Biochemist: The target is a MaoC-like domain-containing protein from a Pyrinomonadaceae bacterium, possibly just one domain of it.

Target sequence: MPYAGDYSFADLQEGMECEREYHVNAAVYNAFLETFGDTSRIHVDDAYAKANGFKGRIMHGAILNGFLSQFIGLHFPGPLGLLLTCDIRYLKPCYLGDKLRLKAKITQKLESRKVVVLDVSFYNEDQKYVAAKCRVKVAVMLN

Starting minibinder, 94 residues: SLFRSLAEARAFAARVFRRRAERLLGLVGAEPEVVAPDALELTADDGERLRSEALPPRPASPDIIRARFRFTLLDADGRAVERTVLTVPVPRER

This is the structural model for those sequences.
């Protein structure tokens, strides 16, 4: 049975954009640490991170992949969307408490495979730079 | 292209709004309340609300504008717990 979603494949067009805020709050940060155990010092030791030129502990880049997965599956295209590929470049750090703006744009619609290609960026509103860029392919299940 | 005018973009956004209300709040076929000239709202029995706002469009090129729509999920206390902005390209009307 197909999932009901916000957007069908027919609804999606090249040039459509969607954006959403994400917050690097303590709940997200600590859940990643507790779940995956990545306690590399740059992520857990403020003094070590400062000694290496950062403002403090830096967020695991992979948390952005989690935000992206939620964005694709719940928001754009939503529940009919299945993330197929993600090419992500981690450009600059995010810190605990930072507000991020995810912006996505459909750059290509592949009719035969029912796939849309998205260019995605994460802009760090607090640090004032692009933290990551992604190119993403999303299959859109039939309704 | 799917959109030929701002009116078509608004109709599309209204369909997305109704689908989101059904998915997030269980509201099927409910009539939205006009809460401002460019804003609609649907309220669930538990006090959660979904709001749709038509934002000022922005230019993309001399011939294309970006129609913008903000969807906000409000909890029973009135706090915004989710917010998404959809942008669709529309030919500039003549």
């Amino acid at each position: 049975m197909p999932y009901a979603g916000d957007y069908s494949f027919a609804d999606l067009q090249e040039g459509m954009e969607c954006e959403r805020e994400y917050h690097v709050n303590a709940a997200v940060y600590n859940a990643f640490l507790e779940t995956f155990g990545d306690t590399s010092r740059i992520h857990v030791d403020d003094a070590y991170a400062k000694a290496n030129g950062f403002k403090g502990r830096i967020m695991h880049g992979a948390i952005l992949n989690g935000f992206l997965s939620q964005f694709i599956g719940l928001h754009f295209p939503g529940p009919l969307g299945l993330l197929l590929t993600c090419d992500i470049r981690y450009l600059k750090p995010c810190y605990l408490g930072d507000k991020l703006r995810l912006k996505a744009k459909i750059t290509q619609k592949l009719e035969s495979r029912k796939v849309v290609v998205l260019d995605v960026s994460f802009y760090n509103e607090d640090q004032k730079y692009v933290a990551a860029k992604c190119r993403v392919k999303v299959a859109v299940m039939l309704n | 292209s799917l959109f030929r005018s701002l009116a078509e973009a608004r109709a599309f956004a209204a369909r997305v709004f109704r689908r989101r209300a059904e998915r997030l709040l269980g509201l099927v076929g409910a009539e939205p309340e006009v809460v401002a000239p460019d804003a609609l709202e649907l309220t669930a029995d538990d006090g959660e609300r979904l709001r749709s706002e038509a934002l000022p469009p922005r230019p993309a090129s001399p011939d294309i504008i970006r129609a913008r729509f903000r969807f906000t999920l409000l909890d029973a206390d009135g706090r915004a717990v989710e917010r998404t902005v959809l942008t669709v390209p529309v030919p500039r009307e003549r």

Where does the binder sit?

Structural biologist: Its first helix lies against the target's N-terminal region, around Asp6, Tyr7 and Asp11. Its sixth strand pairs with the target strand running from Gly15 to Arg20. Every structure and binding outcome here is computed, and none is measured.

Biochemist: Binder Leu2 grazes target Gln13, and binder Val88 has no steady contact. With Leu2Phe + Val88Ser, does the binder hold on any differently?

Structural biologist: Yes, its predicted hold is far weaker. Phe2 and Ser88 only brush target Glu14 and Met16, respectively, and binder Phe3 replaces Pro89 against Met16. A polar serine may suit that greasy patch poorly, but either mutation could be responsible.

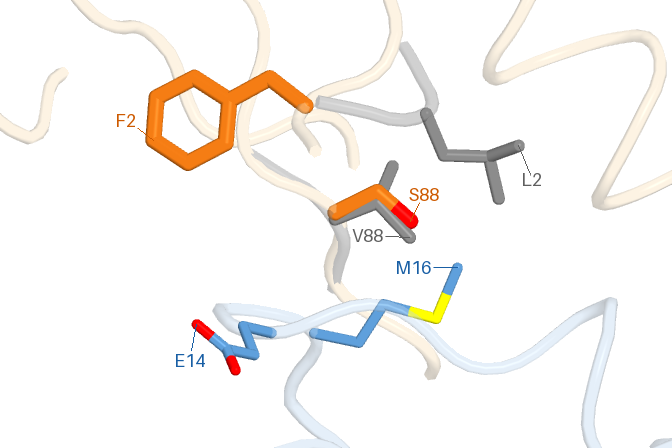
Leu2Phe + Val88Ser near target Glu14 and Met16, with the old binder overlaid on the new pose, old side chains gray, new ones orange and target residues blue. Here and below, any dashes link polar atoms that lie close in one sampled model; the text follows the consensus of the predictions, so the two can differ.

Biochemist: Binder Arg19 contacts target Asp6 and salt-bridges Asp11, while binder Val85 pairs with target Glu19. Would you expect Arg19His + Val85Ile to loosen the hold?

Structural biologist: No, the predicted hold is about unchanged. Ile85 keeps the backbone pairing. His19 loses the salt bridge, but binder Arg15 picks up Asp11, which may compensate.

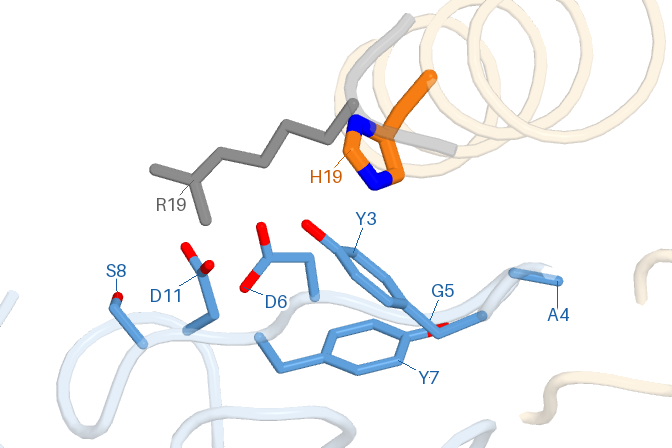
Arg19His beside target Tyr3, Gly5, Asp6 and Asp11.

Biochemist: Binder Phe12 rests on target Asp11 and Met16. I claim that Phe12Asn binds about as well as the parent sequence. True or false?

Structural biologist: True, in the prediction. Asn12 gives up Met16 but hydrogen-bonds to Asp11, which binder Arg15 also engages. Polar contacts seem to offset the lost packing.

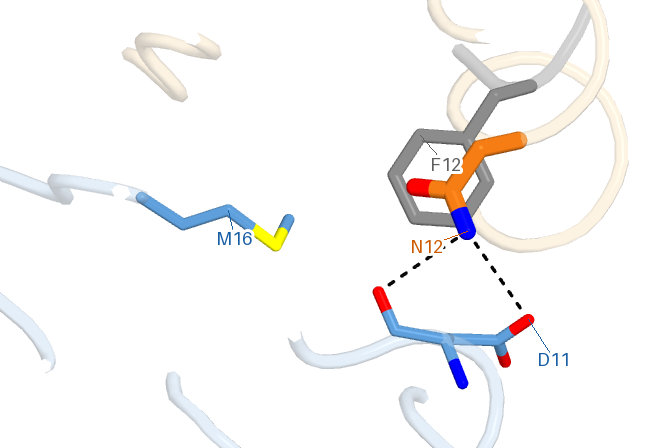
Phe12Asn with target Asp11 and Met16.

Biochemist: Binder Val16 packs against target Tyr7, and Val85 against target Glu19. Is Val16Ile + Val85Ile better, worse or the same?

Structural biologist: Better, as modelled, so this becomes the parent sequence. Both isoleucines keep those partners, and binder Thr84 now touches target His75. The larger side chains may fit more snugly, though neither mutation is tested alone.

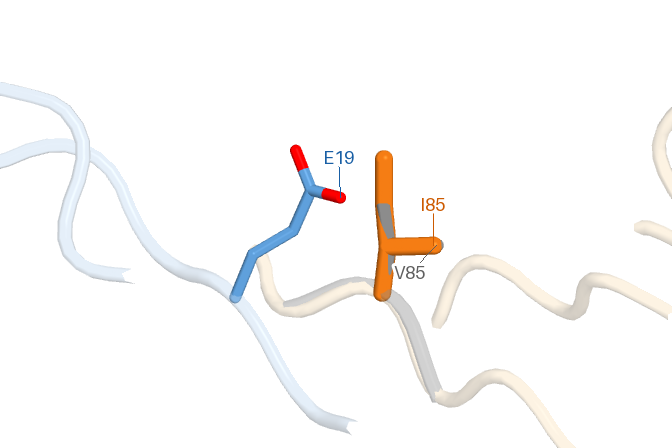
Val85Ile beside target Glu19.

Biochemist: Binder Phe12 now touches target Tyr7, Asp11 and Met16, and binder Leu86 also leans on Tyr7. After Phe12Arg + Leu86Ile, how well does it bind?

Structural biologist: Less well, the prediction says. Arg12 salt-bridges Asp11 and Ile86 shifts to target Cys18, so both leave Tyr7. Binder Phe12's and Val88's packing on Met16 also goes. Stripping that hydrophobic cover probably costs more than the salt bridge returns.

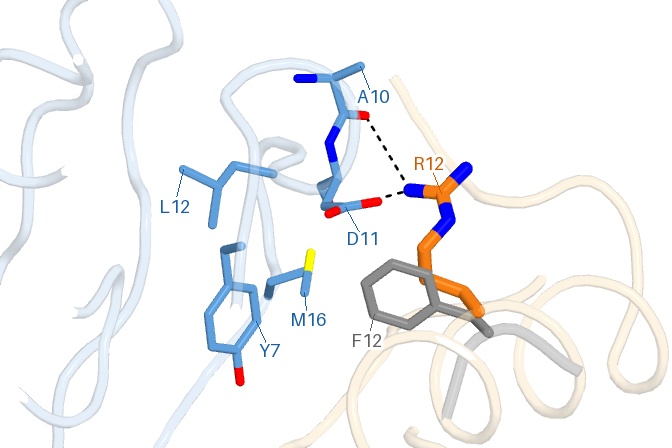
Phe12Arg among target Tyr7, Ala10, Asp11 and Met16.

Biochemist: In the parent sequence, Val88 sits against target Met16. Does swapping in Val88Ile change the hold?

Structural biologist: Not really; it is predicted to stay about the same. Ile88 has no steady contact, which suggests that this touch on Met16 is dispensable.

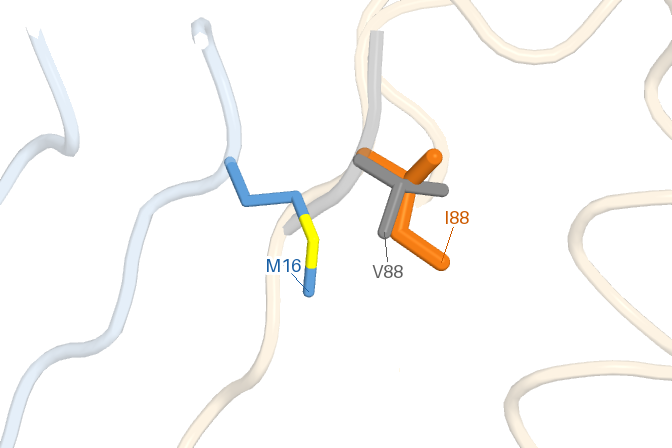
Val88Ile near target Met16.

Biochemist: Binder Val28, in a loop, has no lasting contact with the target. Would Val28Phe loosen the hold?

Structural biologist: No, the computed hold is much the same. The bigger ring finds no steady partner either.

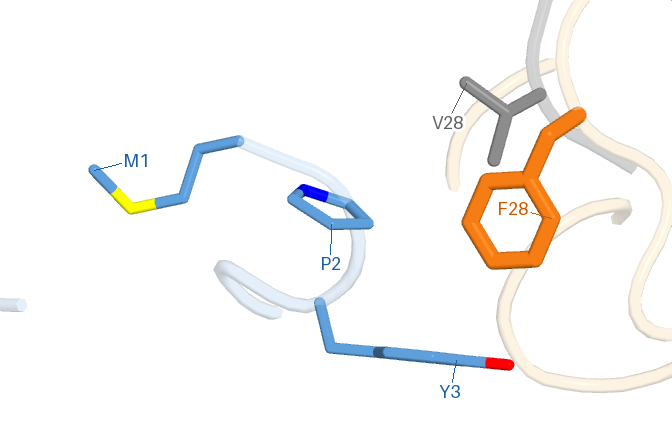
Val28Phe with target Met1, Pro2 and Tyr3.

Biochemist: Binder Arg66 salt-bridges target Glu17, and Leu86 packs on target Tyr7. Arg66Lys + Leu86Glu binds about like the parent sequence: true or false?

Structural biologist: False; it is predicted to bind far worse. Lys66 keeps the salt bridge, while Glu86 hydrogen-bonds to Tyr7 and presses on target Cys18. Burying a charge there is the likelier problem, although the mutations aren't separated.

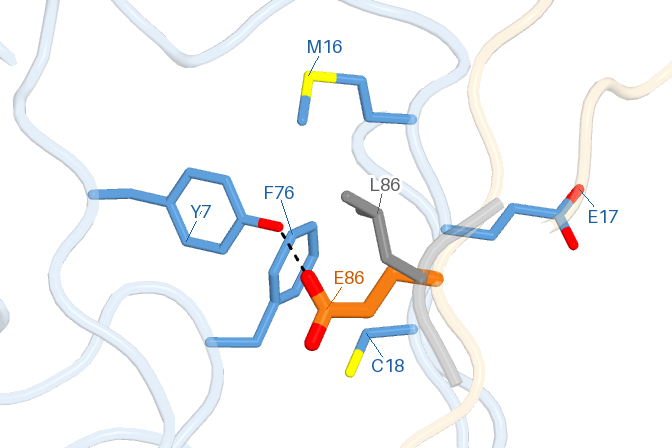
Leu86Glu among target Tyr7, Met16, Cys18 and Phe76.

Biochemist: Binder Thr84 lies against target Arg20 and His75. Is Thr84Val better, worse or the same?

Structural biologist: Better in the prediction, and it joins the parent sequence. Val84 keeps both partners, and binder Glu82 gains packing and a salt bridge with target Arg20. Valine has threonine's shape with a methyl replacing the hydroxyl, so it probably costs less to bury.

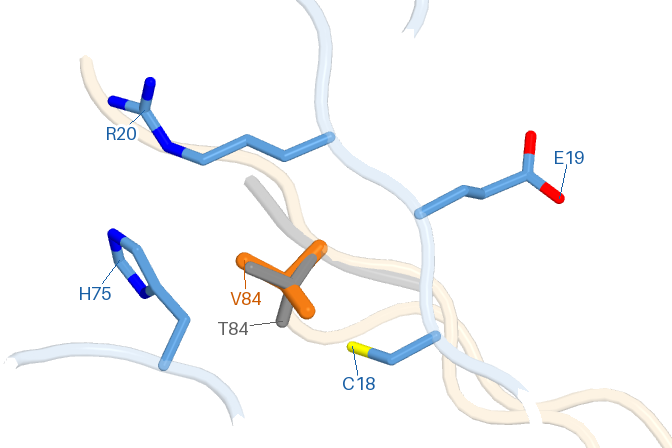
Thr84Val beside target Arg20 and His75.

Biochemist: Binder Leu2 only skims target Gln13. How well does it bind after Leu2Pro?

Structural biologist: Probably about as well as before, by the modelling. Pro2 makes no steady contact, and binder Ser1 loses its backbone hydrogen bond to Gln13, so this tip appears to contribute little.

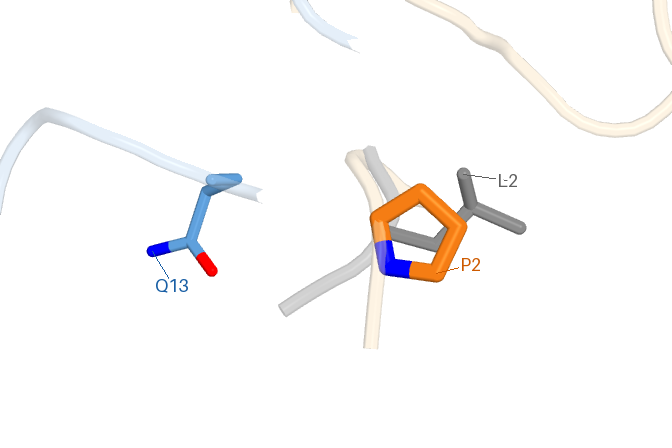
Leu2Pro near target Gln13.

Biochemist: Binder Arg20 salt-bridges target Asp6. Binder Glu82 salt-bridges the target's Arg20 and hydrogen-bonds to its His75. Does Arg20Ala + Glu82Gln alter the hold?

Structural biologist: Yes, it is predicted to weaken. Ala20 barely reaches target Ala4, Gln82 keeps just a hydrogen bond to target Arg20, and binder Arg23 lets go of the target's Leu74 backbone. Losing charge pairing at both positions is a plausible cause.

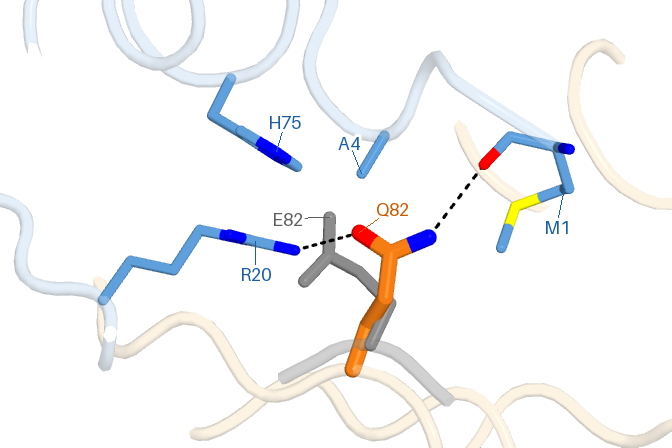
Glu82Gln with target Arg20 and His75.

Biochemist: Binder Val34 has no steady contact, while Glu82 engages target Arg20 and His75. Would you expect Val34Arg + Glu82Asp to loosen things?

Structural biologist: No, the modelled hold is about unchanged. Arg34 finds no partner. The shorter Asp82 loses His75 but retains the salt bridge, hinting that charge matters more than reach here.

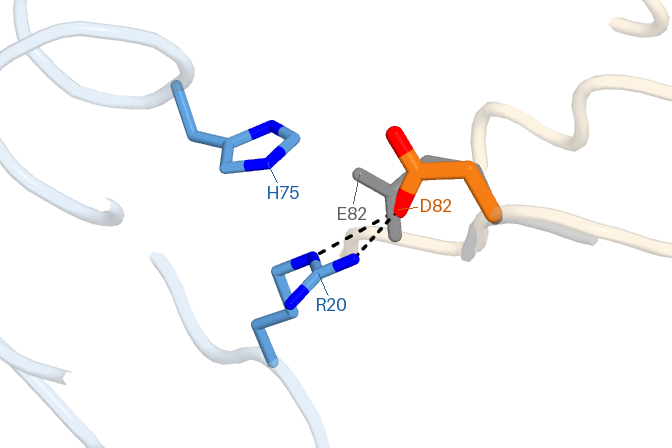
Glu82Asp with target Arg20 and His75.

Biochemist: Binder Arg20 pairs with target Asp6, and binder Glu22 grazes target Pro2 and Tyr3. Arg20His + Glu22Ala matches the parent sequence: true or false?

Structural biologist: False; its predicted binding is worse. Ala22 has no steady contact. His20 nestles against target Tyr3, Gly5, Asp6 and Tyr7 but forms no salt bridge, and binder Arg23 again loses target Leu74. Both designs replacing binder Arg20 share these losses, which implicates it without isolating it.

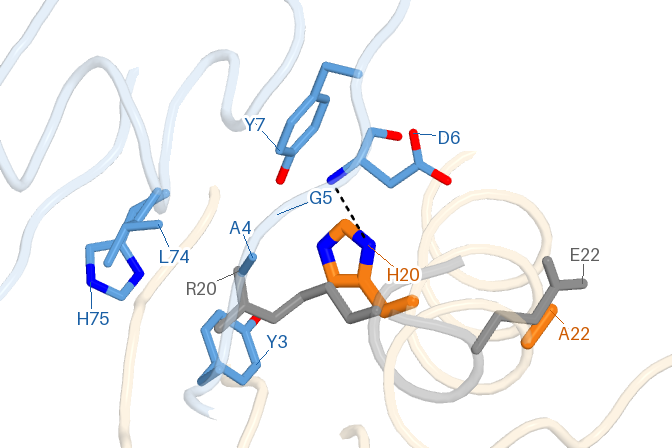
Arg20His + Glu22Ala beside target Tyr3, Asp6, Tyr7 and Leu74.

Biochemist: Binder Asp77 has no steady contact, and binder Arg83 brushes target Glu19 and Arg20. Is Asp77Ala + Arg83Ser better, worse or the same?

Structural biologist: About the same, as computed. Ala77 remains uninvolved and Ser83 only grazes target Arg20, so there is apparently little to lose.

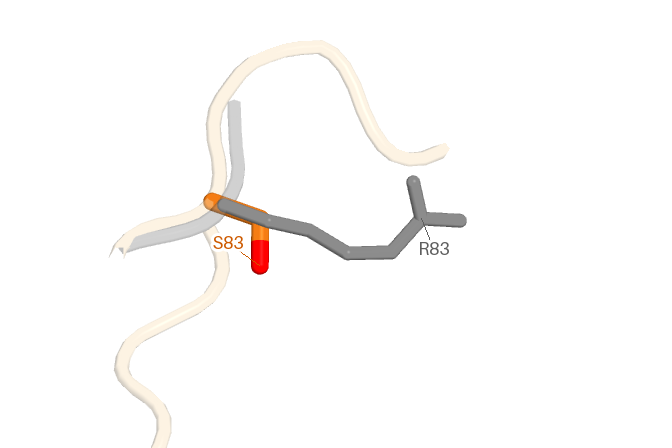
Arg83Ser, with no target residue close enough to draw.

Biochemist: Binder Ala60, in the fourth strand, makes no steady contact. How does it bind after Ala60Gly?

Structural biologist: About as well as before, in the prediction. Gly60 stays off the interface. Binder Phe3 gains target Gln13 and Val88 loses target Met16, seemingly minor shifts.

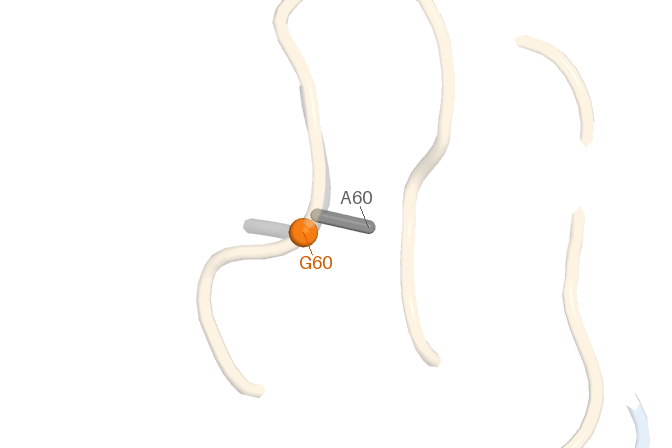
Ala60Gly, with no target residue near enough to show.

Biochemist: Binder Ser1 hydrogen-bonds through its backbone to target Gln13, and Asp77 has no steady partner. Does Ser1Gly + Asp77Ala change the hold?

Structural biologist: Not really, according to the prediction. Gly1 keeps that bond, which needs no side chain, and Ala77 still sits apart.

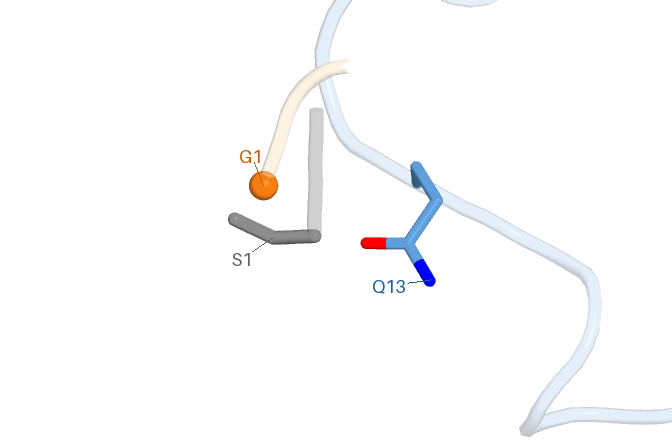
Ser1Gly beside target Gln13.

Biochemist: Which design comes out best overall?

Structural biologist: The one carrying Val16Ile + Thr84Val + Val85Ile. It is predicted to bind better than the start, with a confidently modelled interface.

Final sequence: SLFRSLAEARAFAARIFRRRAERLLGLVGAEPEVVAPDALELTADDGERLRSEALPPRPASPDIIRARFRFTLLDADGRAVERVILTVPVPRER

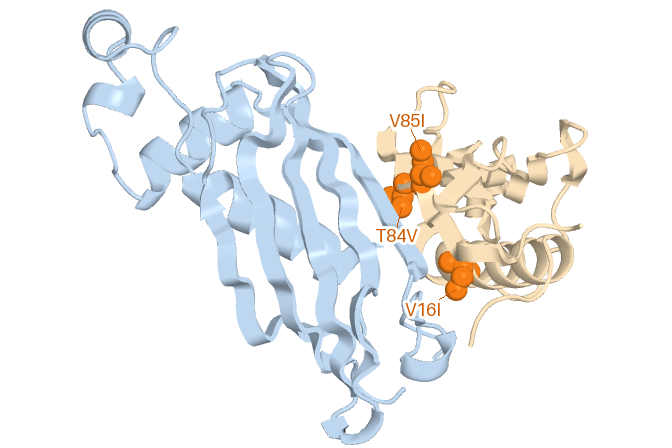
The final complex, with the target pale blue, the binder pale orange and side chains that differ from the start as orange spheres.

Biochemist: So what does this target want from a binder?

Structural biologist: The predictions favor backbone pairing of binder Ile85 and Thr87 with target Glu19 and Glu17, flanked by hydrophobic side chains. Binder Ile16 and Leu86 cover target Tyr7, Phe12 and Pro89 meet target Met16, and Val84 fits against target Arg20 and His75. Val84 is the only gain traced to a single mutation.

Around that core, they favor complementary charges: binder Arg20 and Arg23 at target Asp6, a basic residue near target Asp11, another at binder position 66 for target Glu17, and an acid at binder position 82 for target Arg20.

They argue against a charge at binder position 86, uncovering target Tyr7, replacing binder Arg20, and combining Leu2Phe with Val88Ser, though each warning rests on paired mutations. Changes away from the interface make little predicted difference.